Designing an antibody Fv against a dinitrogenase cofactor biosynthesis domain

The target is a dinitrogenase iron-molybdenum cofactor biosynthesis domain-containing protein from Pseudomonadota.

Target sequence: MKIAIAVTSSEEDAHVDRRGARAPYYLILTTDSGLSKILSNPVSQDERRVGPQAAAFLVSEGVDEVVAGDFGPKFRAELENNKITCTEMTGTASQVIDKLMS

Starting Fv, numbered sequentially along each chain: VH: DVQLKQSGSSLVQPSQSLSVTCTVSGFSLTDYNVHWVRQSPGKGLEWLGVINDDGIAKYNAAFISRLSITKDNSKSQVFFKMNSLQARDTAIYYCARDLDDDDIPSGMDYWGQGTSVTVSS VL: DIQVTQTPSSLSASLGGKVTITCKTSQDIFKSLAWYQHKPGKGPRLLIHYASTLQPGIPSRFSGSGSGRDYSFSISNLEPEDIATYYCLQVYGKLTFGGGTKLEIK

This is the structural model for those sequences.
Amino acid sequence: MKIAIAVTSSEEDAHVDRRGARAPYYLILTTDSGLSKILSNPVSQDERRVGPQAAAFLVSEGVDEVVAGDFGPKFRAELENNKITCTEMTGTASQVIDKLMS
Amino acid sequence: DVQLKQSGSSLVQPSQSLSVTCTVSGFSLTDYNVHWVRQSPGKGLEWLGVINDDGIAKYNAAFISRLSITKDNSKSQVFFKMNSLQARDTAIYYCARDLDDDDIPSGMDYWGQGTSVTVSS
Amino acid sequence: DIQVTQTPSSLSASLGGKVTITCKTSQDIFKSLAWYQHKPGKGPRLLIHYASTLQPGIPSRFSGSGSGRDYSFSISNLEPEDIATYYCLQVYGKLTFGGGTKLEIK
């Protein structure tokens, strides 16, 4: 299972970003292995339609679930249309990973 | 080019209503939320409410009993109406676009020119 | 409702200097804070959103930082056109402006 966590930075143990679609980075967690990697969000700086574009990026990465502080309705709708679960959480990446893996 | 153009200045008698029309161009009201803000003499900026892209309005609790924000998407117009004005409502009233097009409030990047409203005493 | 406390209410500083303005919130707003410049006779101008993201066309001598409940805004290399009132705005809950900071240059 592949989970994308929207994070505010590429630093170790970054906070979960409120903005699901505009977060500068996604921390990709593979739950089977417990391995994670950080990806830059290619659309975070676009002027328009960032929600649908971010969803398309996450679909292309094979993500099954997205964790963020908040989801715009266009972003959420596009994720759910592609059977990607939307989960609202706050805290540090490690706190979120602990809850998701328990 | 993004623009918000407001109806002109008003002199209003106490207890009367204020109506301001905000006409937008360069973006669609189905994509962006529009906020209303006022600046009073001796007071700072005060948020009054928002009309979302889906047509649902939300209001500052202090104004909800006398404030109505509506829109006509086909005319690119937002309508602000405030009832029962008093001297304390003398201010410059602004419409402003939220910079985010997916309904996560992020700040207002483009502002109307302002409508100066004076409530006579 | 989220309370916003902006300090100081006024500042006086020299050309070429640096000033810092603080906003504190009654709860975590997860960096959902914007900074505005407001000059008499003009509409407010957005400088920074999401605590630290500089708007296009805004000089890099303007900066913002903070998280949680504590946010700061700074102007370095002060210029005469920086005379204005500055406001923070929290956008996590119902929008709330700070009380403003009048900046004078002596």

Every structure and every effect on binding described here is a model's prediction, not a measurement.

1. The first variant has glutamine in place of light Tyr50 and aspartate in place of light Tyr92. It ranks far lower than the starting design. The tyrosines lie against target Asp17, Arg18 and Arg19, with light Tyr50 also making hydrogen bonds, and without them the model finds no reliable pose. Flat rings probably cradle these arginines better than small polar groups do.

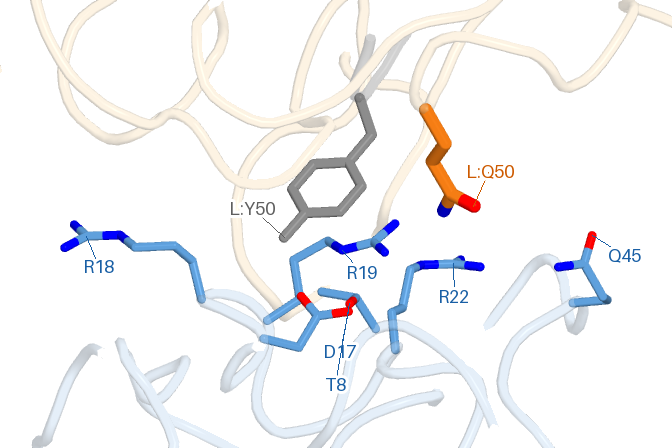
Glutamine (new, orange) in place of light Tyr50 (old, gray), with target Asp17, Arg18 and Arg19 (blue). These views use one predicted model apiece and draw its polar contacts as dashes; the description keeps to bonds found in a majority of the models.

2. With glycine in place of heavy Asp102 and aspartate in place of light Tyr50, the Fv is far less likely to bind, by the model. Heavy Asp102 originally hydrogen-bonds to the backbone of target Lys74 and Phe75, while light Tyr50 covers target Asp17 and Arg19. Giving up both holds may explain why the variant cannot be placed with confidence.

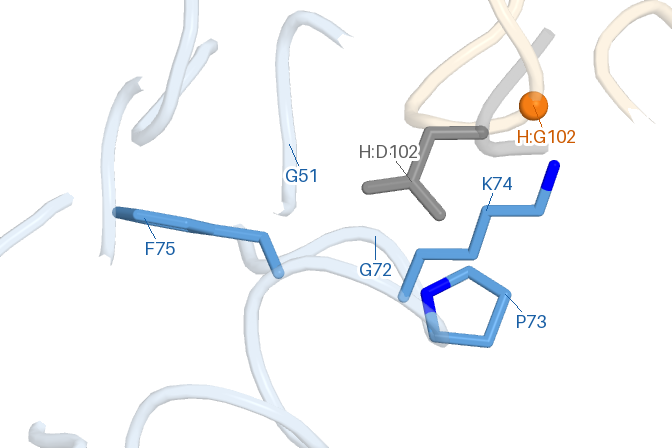
Glycine in place of heavy Asp102, with target Gly72, Lys74 and Phe75.

3. Asparagine in place of heavy Asp53, tryptophan in place of heavy Asp101 and alanine in place of light Phe30 are predicted to destabilize the complex greatly. The original residues respectively form a salt bridge with target Lys74, hydrogen-bond to the backbone of target Arg49 and rest on target Thr90. No dependable pose emerges, so lost charge, added bulk and lost packing all remain possible causes.

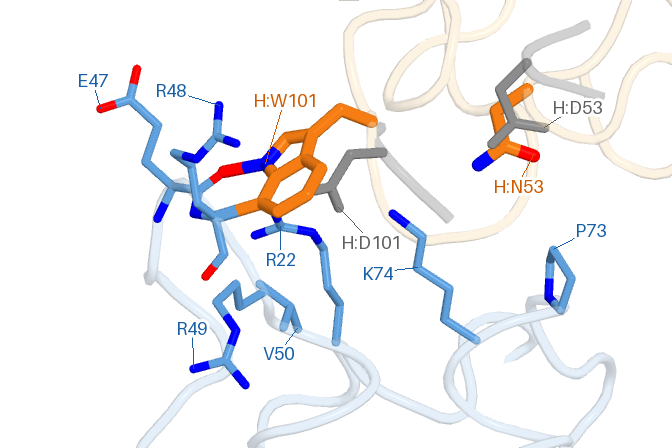
Tryptophan in place of heavy Asp101 and asparagine in place of heavy Asp53, with target Arg48, Arg49 and Lys74.

4. This variant puts glutamine in place of heavy Ile104 and glutamate in place of heavy Pro105. It is expected to be a much weaker binder. The isoleucine nestles against target Arg18, Asp70, Phe71 and Gly72, whereas the proline only grazes Arg18. The new pose is uncertain; the heavy CDR3 loop may miss its nonpolar anchor, the proline's stiffness, or both.

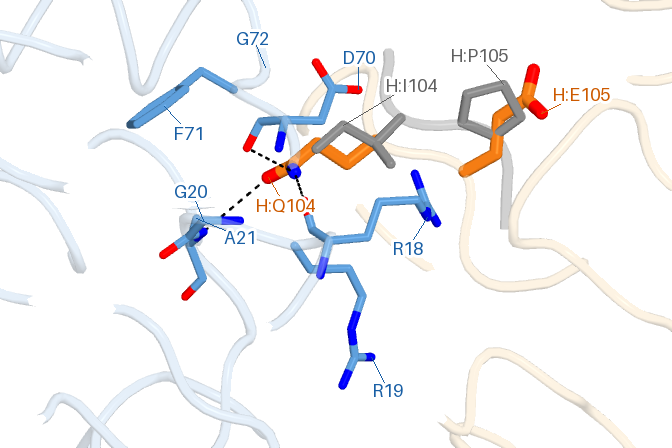
Glutamine and glutamate in place of heavy Ile104 and Pro105, with target Arg18, Asp70 and Phe71.

5. Proline in place of heavy Asp31, tyrosine in place of heavy Asp102 and glycine in place of light Ser32 give a variant that ranks far lower. The changes remove the side chains that pair with target Arg48, bond to the backbone of target Lys74 and Phe75, and bond to target Arg18. These scattered polar contacts may help orient the Fv, which now has no settled position.

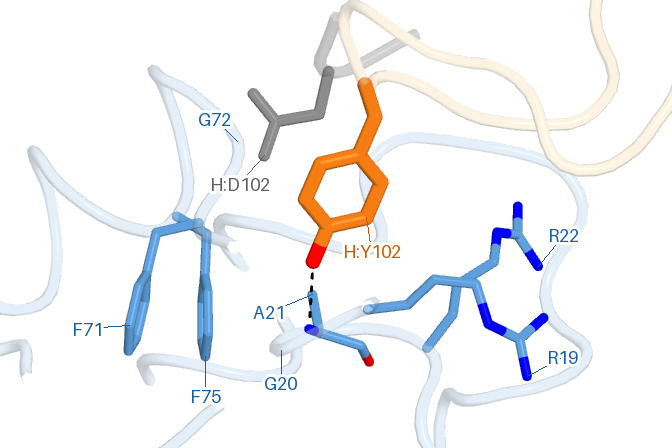
Tyrosine in place of heavy Asp102, with target Arg22, Gly72 and Phe75.

6. Tyrosine in place of heavy Asp103 and glutamate in place of light Thr53 are predicted to stabilize the complex. The threonine has no steady partner, but the longer, negative glutamate reaches target Arg19, and the tyrosine rests on target Pro73 as the aspartate does. The new salt bridge is a plausible source of the gain, although heavy Asp53 loses its bridge to target Lys74 and light Val91 its backbone bond to target Arg18. Both changes are carried forward.

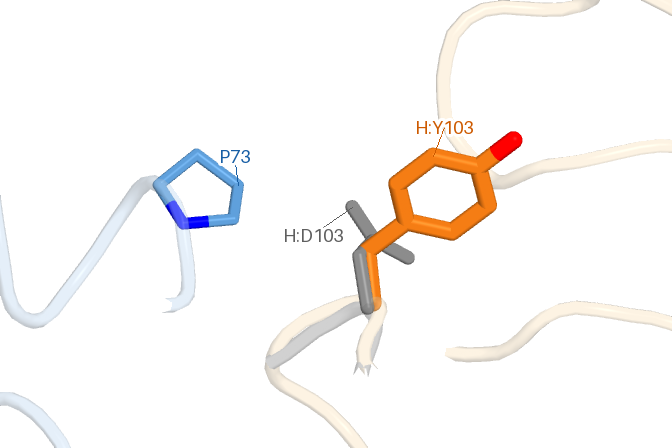
Tyrosine in place of heavy Asp103, with target Pro73.

7. With tyrosines in place of heavy Asp53 and Asp100, the Fv is more likely to bind, by the model. Neither aspartate now does much at the interface. Heavy Tyr100 lies against target Arg22, a favorable pairing of ring and cation, and heavy Tyr53 brushes target Pro73. Nearby, heavy Asp102 leaves target Gly72 and Lys74 to pair with Arg22, heavy Asp101 pairs with target Arg48, and heavy Tyr103 hydrogen-bonds to target Lys74. This becomes the best design so far.

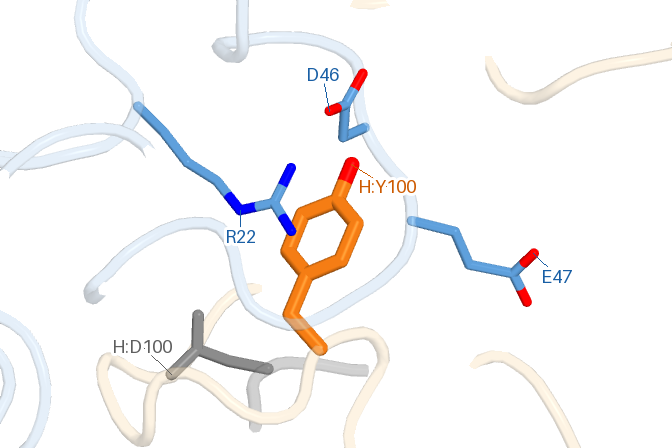
Tyrosine in place of heavy Asp100, with target Arg22, Asp46 and Glu47.

8. Next come valine in place of heavy Tyr100 and arginine in place of light Phe30. The variant ranks far lower than the best design so far. It gives up the rings that meet target Arg22 and Thr90, and no convincing pose remains. Valine may be too short to cover Arg22, and a new positive charge may be unwelcome near target Arg18.

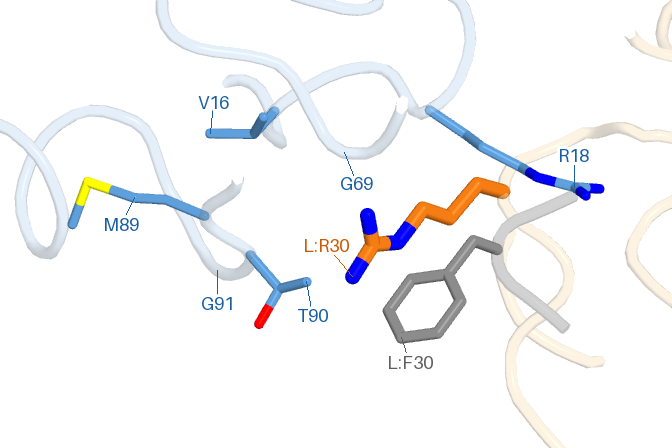
Arginine in place of light Phe30, with target Arg18 and Thr90.

9. Glutamate in place of heavy Asp101 and aspartate in place of light Val91 are predicted to destabilize the complex severely. The glutamate keeps the salt bridges to target Arg48 and Lys74 but loses the backbone hydrogen bond to Lys74. Light position 91 loses its backbone bond to target Arg18, present again in the best design so far, and heavy Tyr103 leaves target Pro73 and Lys74. Matching charges apparently cannot make up for disturbed geometry.

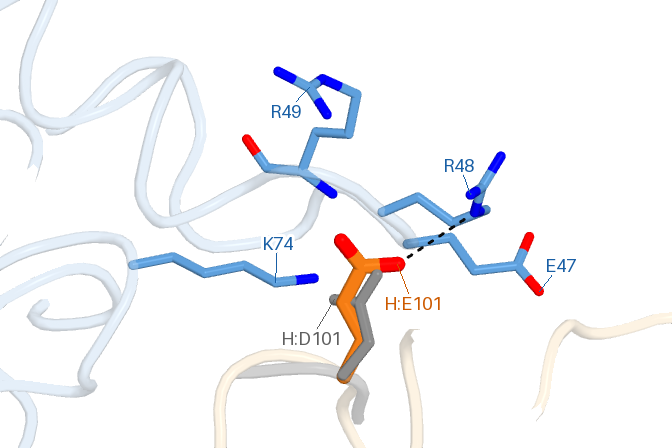
Glutamate in place of heavy Asp101, with target Arg48, Arg49 and Lys74.

10. A variant with glutamate in place of heavy Asp102 and methionine in place of light Ser32 is expected to be a far weaker binder. The glutamate retains the bridge to target Arg22 and adds packing there and on target Val50. Methionine touches target Arg18 but does not reproduce serine's hydrogen bond, and the backbone bond from light Val91 also disappears. Extra packing may be a poor substitute for polar partners around this arginine.

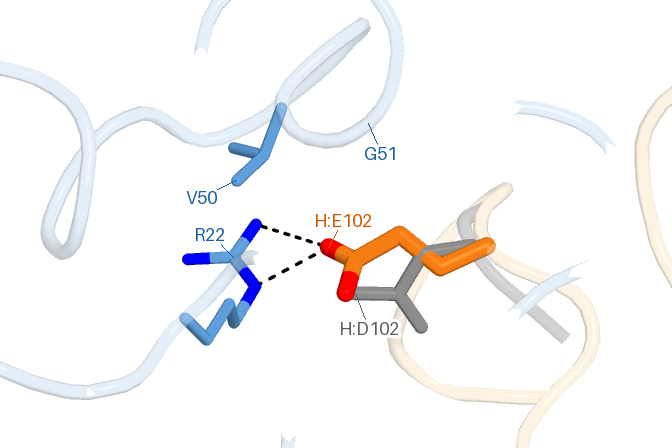
Glutamate in place of heavy Asp102, with target Arg22 and Val50.

11. Here the changes are glutamate in place of heavy Asp31, phenylalanine in place of heavy Tyr100 and glycine in place of light Tyr50. By the model, binding is much less likely. The heavy changes preserve the bridge to target Arg48 and the packing on target Arg22. Glycine, however, keeps none of the tyrosine's contacts with target Asp17, Arg18 and Arg19, making it the likeliest cause, though it is not tested alone.

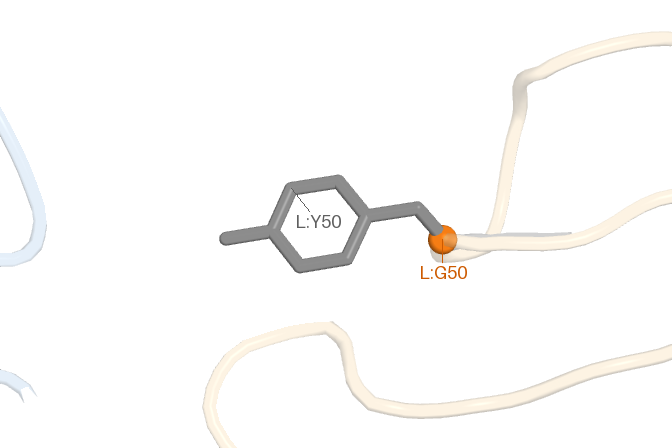
Glycine in place of light Tyr50, with the old binder laid onto the new pose and no target residue near enough to draw.

12. With phenylalanine in place of heavy Tyr53, glycine in place of heavy Tyr100 and leucine in place of heavy Pro105, the design ranks far lower. Of the original residues, only Tyr100 makes substantial contact, against target Arg22. The model cannot place the variant reliably, perhaps because that packing is gone, or because adding glycine and removing proline loosens the heavy CDR3 loop.

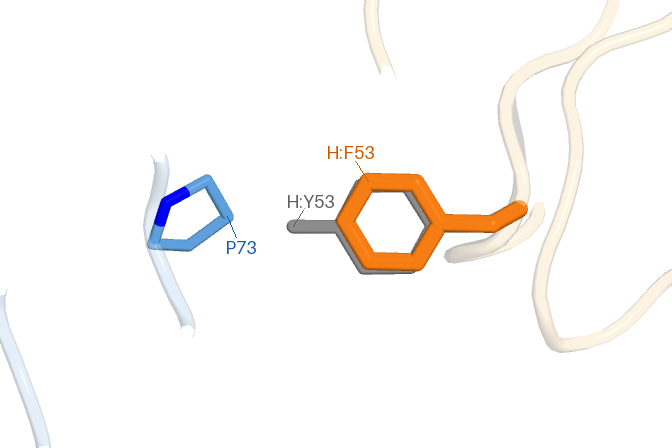
Phenylalanine in place of heavy Tyr53, with target Pro73 and the variant laid onto the earlier design's pose.

13. Isoleucine in place of heavy Tyr103 and histidine in place of light Tyr92 are predicted to destabilize the complex greatly. Isoleucine still meets target Pro73 and Lys74 but loses the hydrogen bond to Lys74. Histidine stays against target Arg18 and gains a bond to it through its own backbone. These small differences do not explain so large a drop.

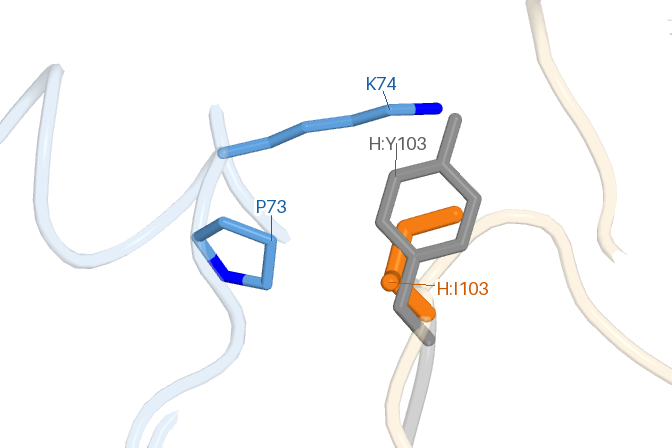
Isoleucine in place of heavy Tyr103, with target Pro73 and Lys74.

14. This variant carries tyrosine in place of heavy Ile104, leucine in place of heavy Pro105 and isoleucine in place of light Val91. A much weaker binder is expected. The tyrosine spreads over target Arg19, Ala21 and Asp70 through Gly72 and bonds to the target backbone, but it abandons target Arg18. That arginine also loses its backbone bond from light position 91 and its faint contact with the proline. These losses, or an altered loop shape, may outweigh the new contacts.

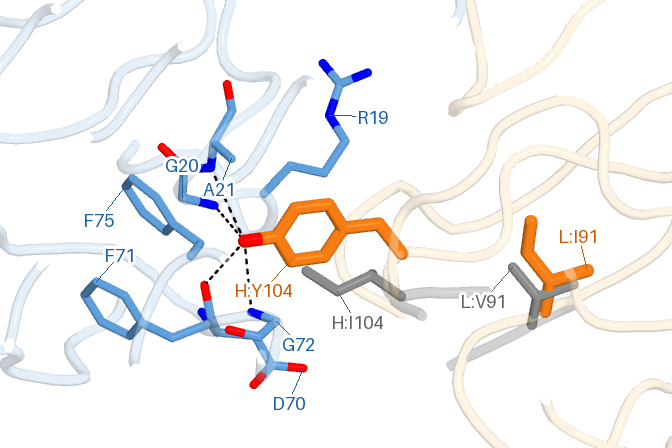
Tyrosine in place of heavy Ile104 and isoleucine in place of light Val91, with target Arg19, Ala21 and Phe71.

15. Glutamate in place of heavy Tyr103 and aspartate in place of light Tyr50 leave the Fv less likely to bind, by the model. The glutamate keeps target Pro73 but loses Lys74. The aspartate forms a salt bridge with target Arg19, yet gives up Asp17 and Arg18, and light Val91 loses its bond to target Arg18. A complementary charge seems unable to replace the ring's broad coverage.

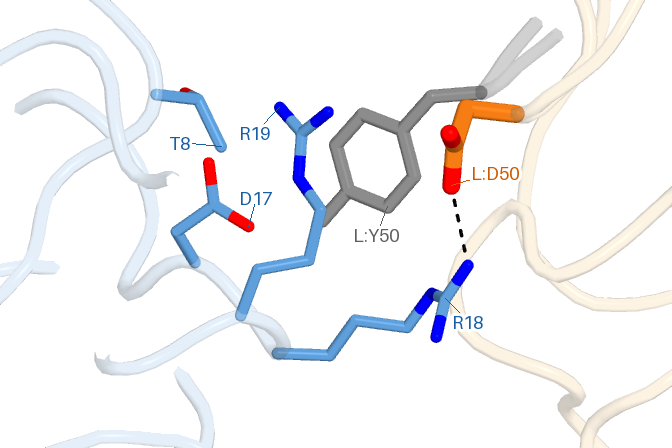
Aspartate in place of light Tyr50, with target Asp17, Arg18 and Arg19.

16. Aspartate in place of heavy Tyr103, glutamine in place of light Phe30 and arginine in place of light Lys31 give a variant that ranks higher. Back at its starting identity, heavy position 103 leaves target Pro73 and Lys74 and only skims Gly72, while heavy Tyr53 and the backbone of heavy Asp31 take up target Lys74. Light position 30 shifts from target Thr90 to Arg18, which also gains a backbone bond from light Tyr92. Light position 31 merely loses a faint contact with target Thr8. Closer engagement of target Arg18 and Lys74 may explain the gain, and all three changes are kept.

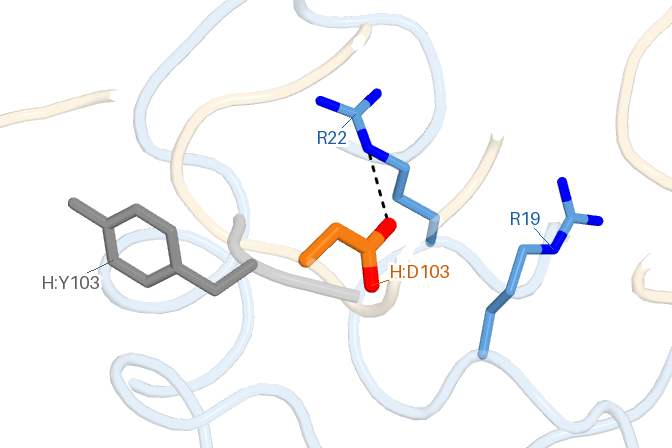
Aspartate in place of heavy Tyr103, with target Arg19 and Arg22 and the old binder laid onto the new pose.

17. With alanine in place of heavy Asp101 and glutamine in place of light Tyr92, the Fv is expected to be a far weaker binder. Alanine still touches target Arg48 and gains a backbone bond with target Glu47, but loses the Arg48 salt bridge and the bonds to target Arg49 and Lys74. Heavy Asp31 also lets go of that lysine. Glutamine meets target Arg18 without the backbone bond, again suggesting that packing alone is insufficient.

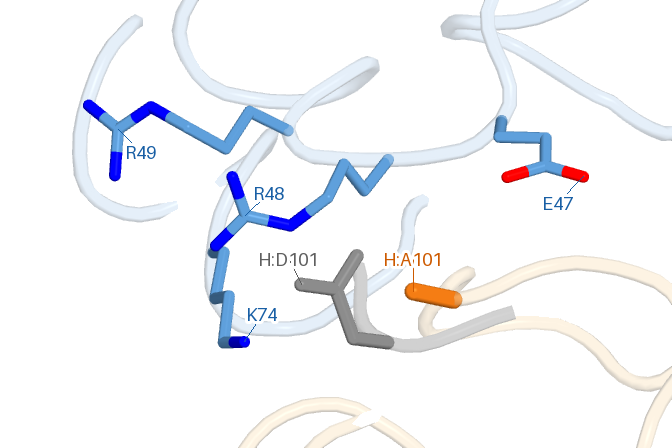
Alanine in place of heavy Asp101, with target Glu47, Arg48 and Lys74.

18. Phenylalanine in place of heavy Tyr32 and threonine in place of heavy Asp102 are predicted to destabilize the complex. Either ring only grazes target Arg48. Threonine trades the Arg22 salt bridge and Val50 contact on the target for packing on its Lys74, so the missing charge is the likelier cause. Heavy Asp31 and Tyr53 also lose target Lys74, and heavy Asp101 its bridge to target Arg48, although light Gln30 gains target Thr90.

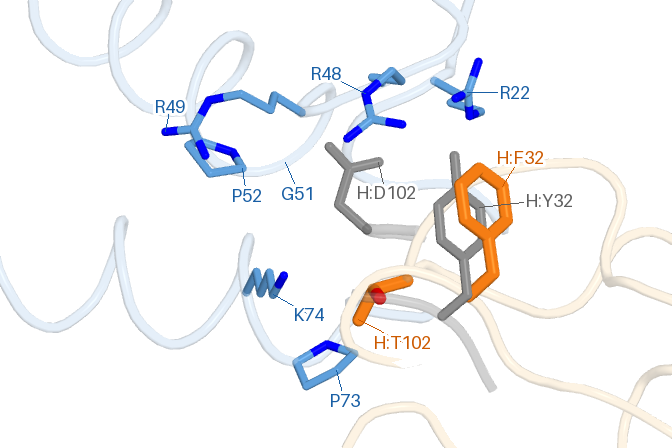
Threonine in place of heavy Asp102 and phenylalanine in place of heavy Tyr32, with target Arg22, Arg48 and Lys74.

The best design overall is variant 16, which ranks far higher than the start and has a confidently predicted interface. Its new residues are heavy Tyr53 and Tyr100 and light Gln30, Arg31 and Glu53.

Final Fv: VH: DVQLKQSGSSLVQPSQSLSVTCTVSGFSLTDYNVHWVRQSPGKGLEWLGVINYDGIAKYNAAFISRLSITKDNSKSQVFFKMNSLQARDTAIYYCARDLYDDDIPSGMDYWGQGTSVTVSS VL: DIQVTQTPSSLSASLGGKVTITCKTSQDIQRSLAWYQHKPGKGPRLLIHYASELQPGIPSRFSGSGSGRDYSFSISNLEPEDIATYYCLQVYGKLTFGGGTKLEIK

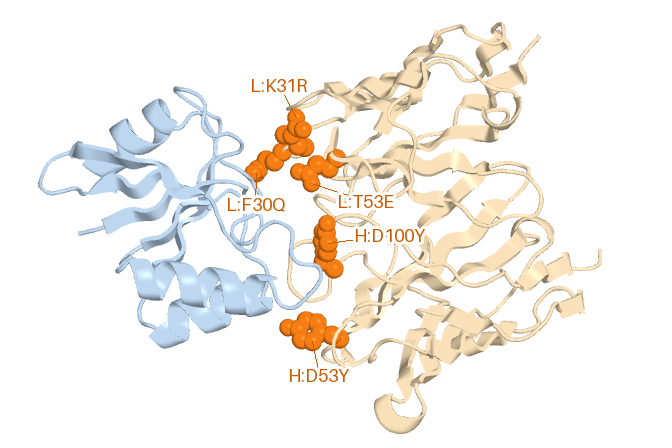
The final complex, with the target in pale blue, the binder in pale orange and side chains that differ from the start as orange spheres.

The predictions favor meeting this positively charged site with well-placed acids and aromatic rings, although changes made in groups leave each residue's share an inference. On the light chain, they favor Tyr50 across target Asp17 through Arg19, Glu53 paired with target Arg19, and Gln30, Ser32 and Tyr92 supplying packing and hydrogen bonds around target Arg18. On the heavy chain, they favor short acids at 31 and 101 for target Arg48 and at 102 for target Arg22. They also favor tyrosines at heavy 100 and 53, against target Arg22 and Lys74 respectively, and the nonpolar heavy Ile104 against target Arg18, Asp70 and Phe71.

They disfavor variants that strip the ring from light Tyr50, neutralize or lengthen heavy Asp101 or Asp102, put a polar or bulkier residue at heavy 104, or trade light Ser32's hydrogen bond for bulk. Added charge appears most useful where a position has no partner, and new contacts seldom seem to repay the loss of an established anchor.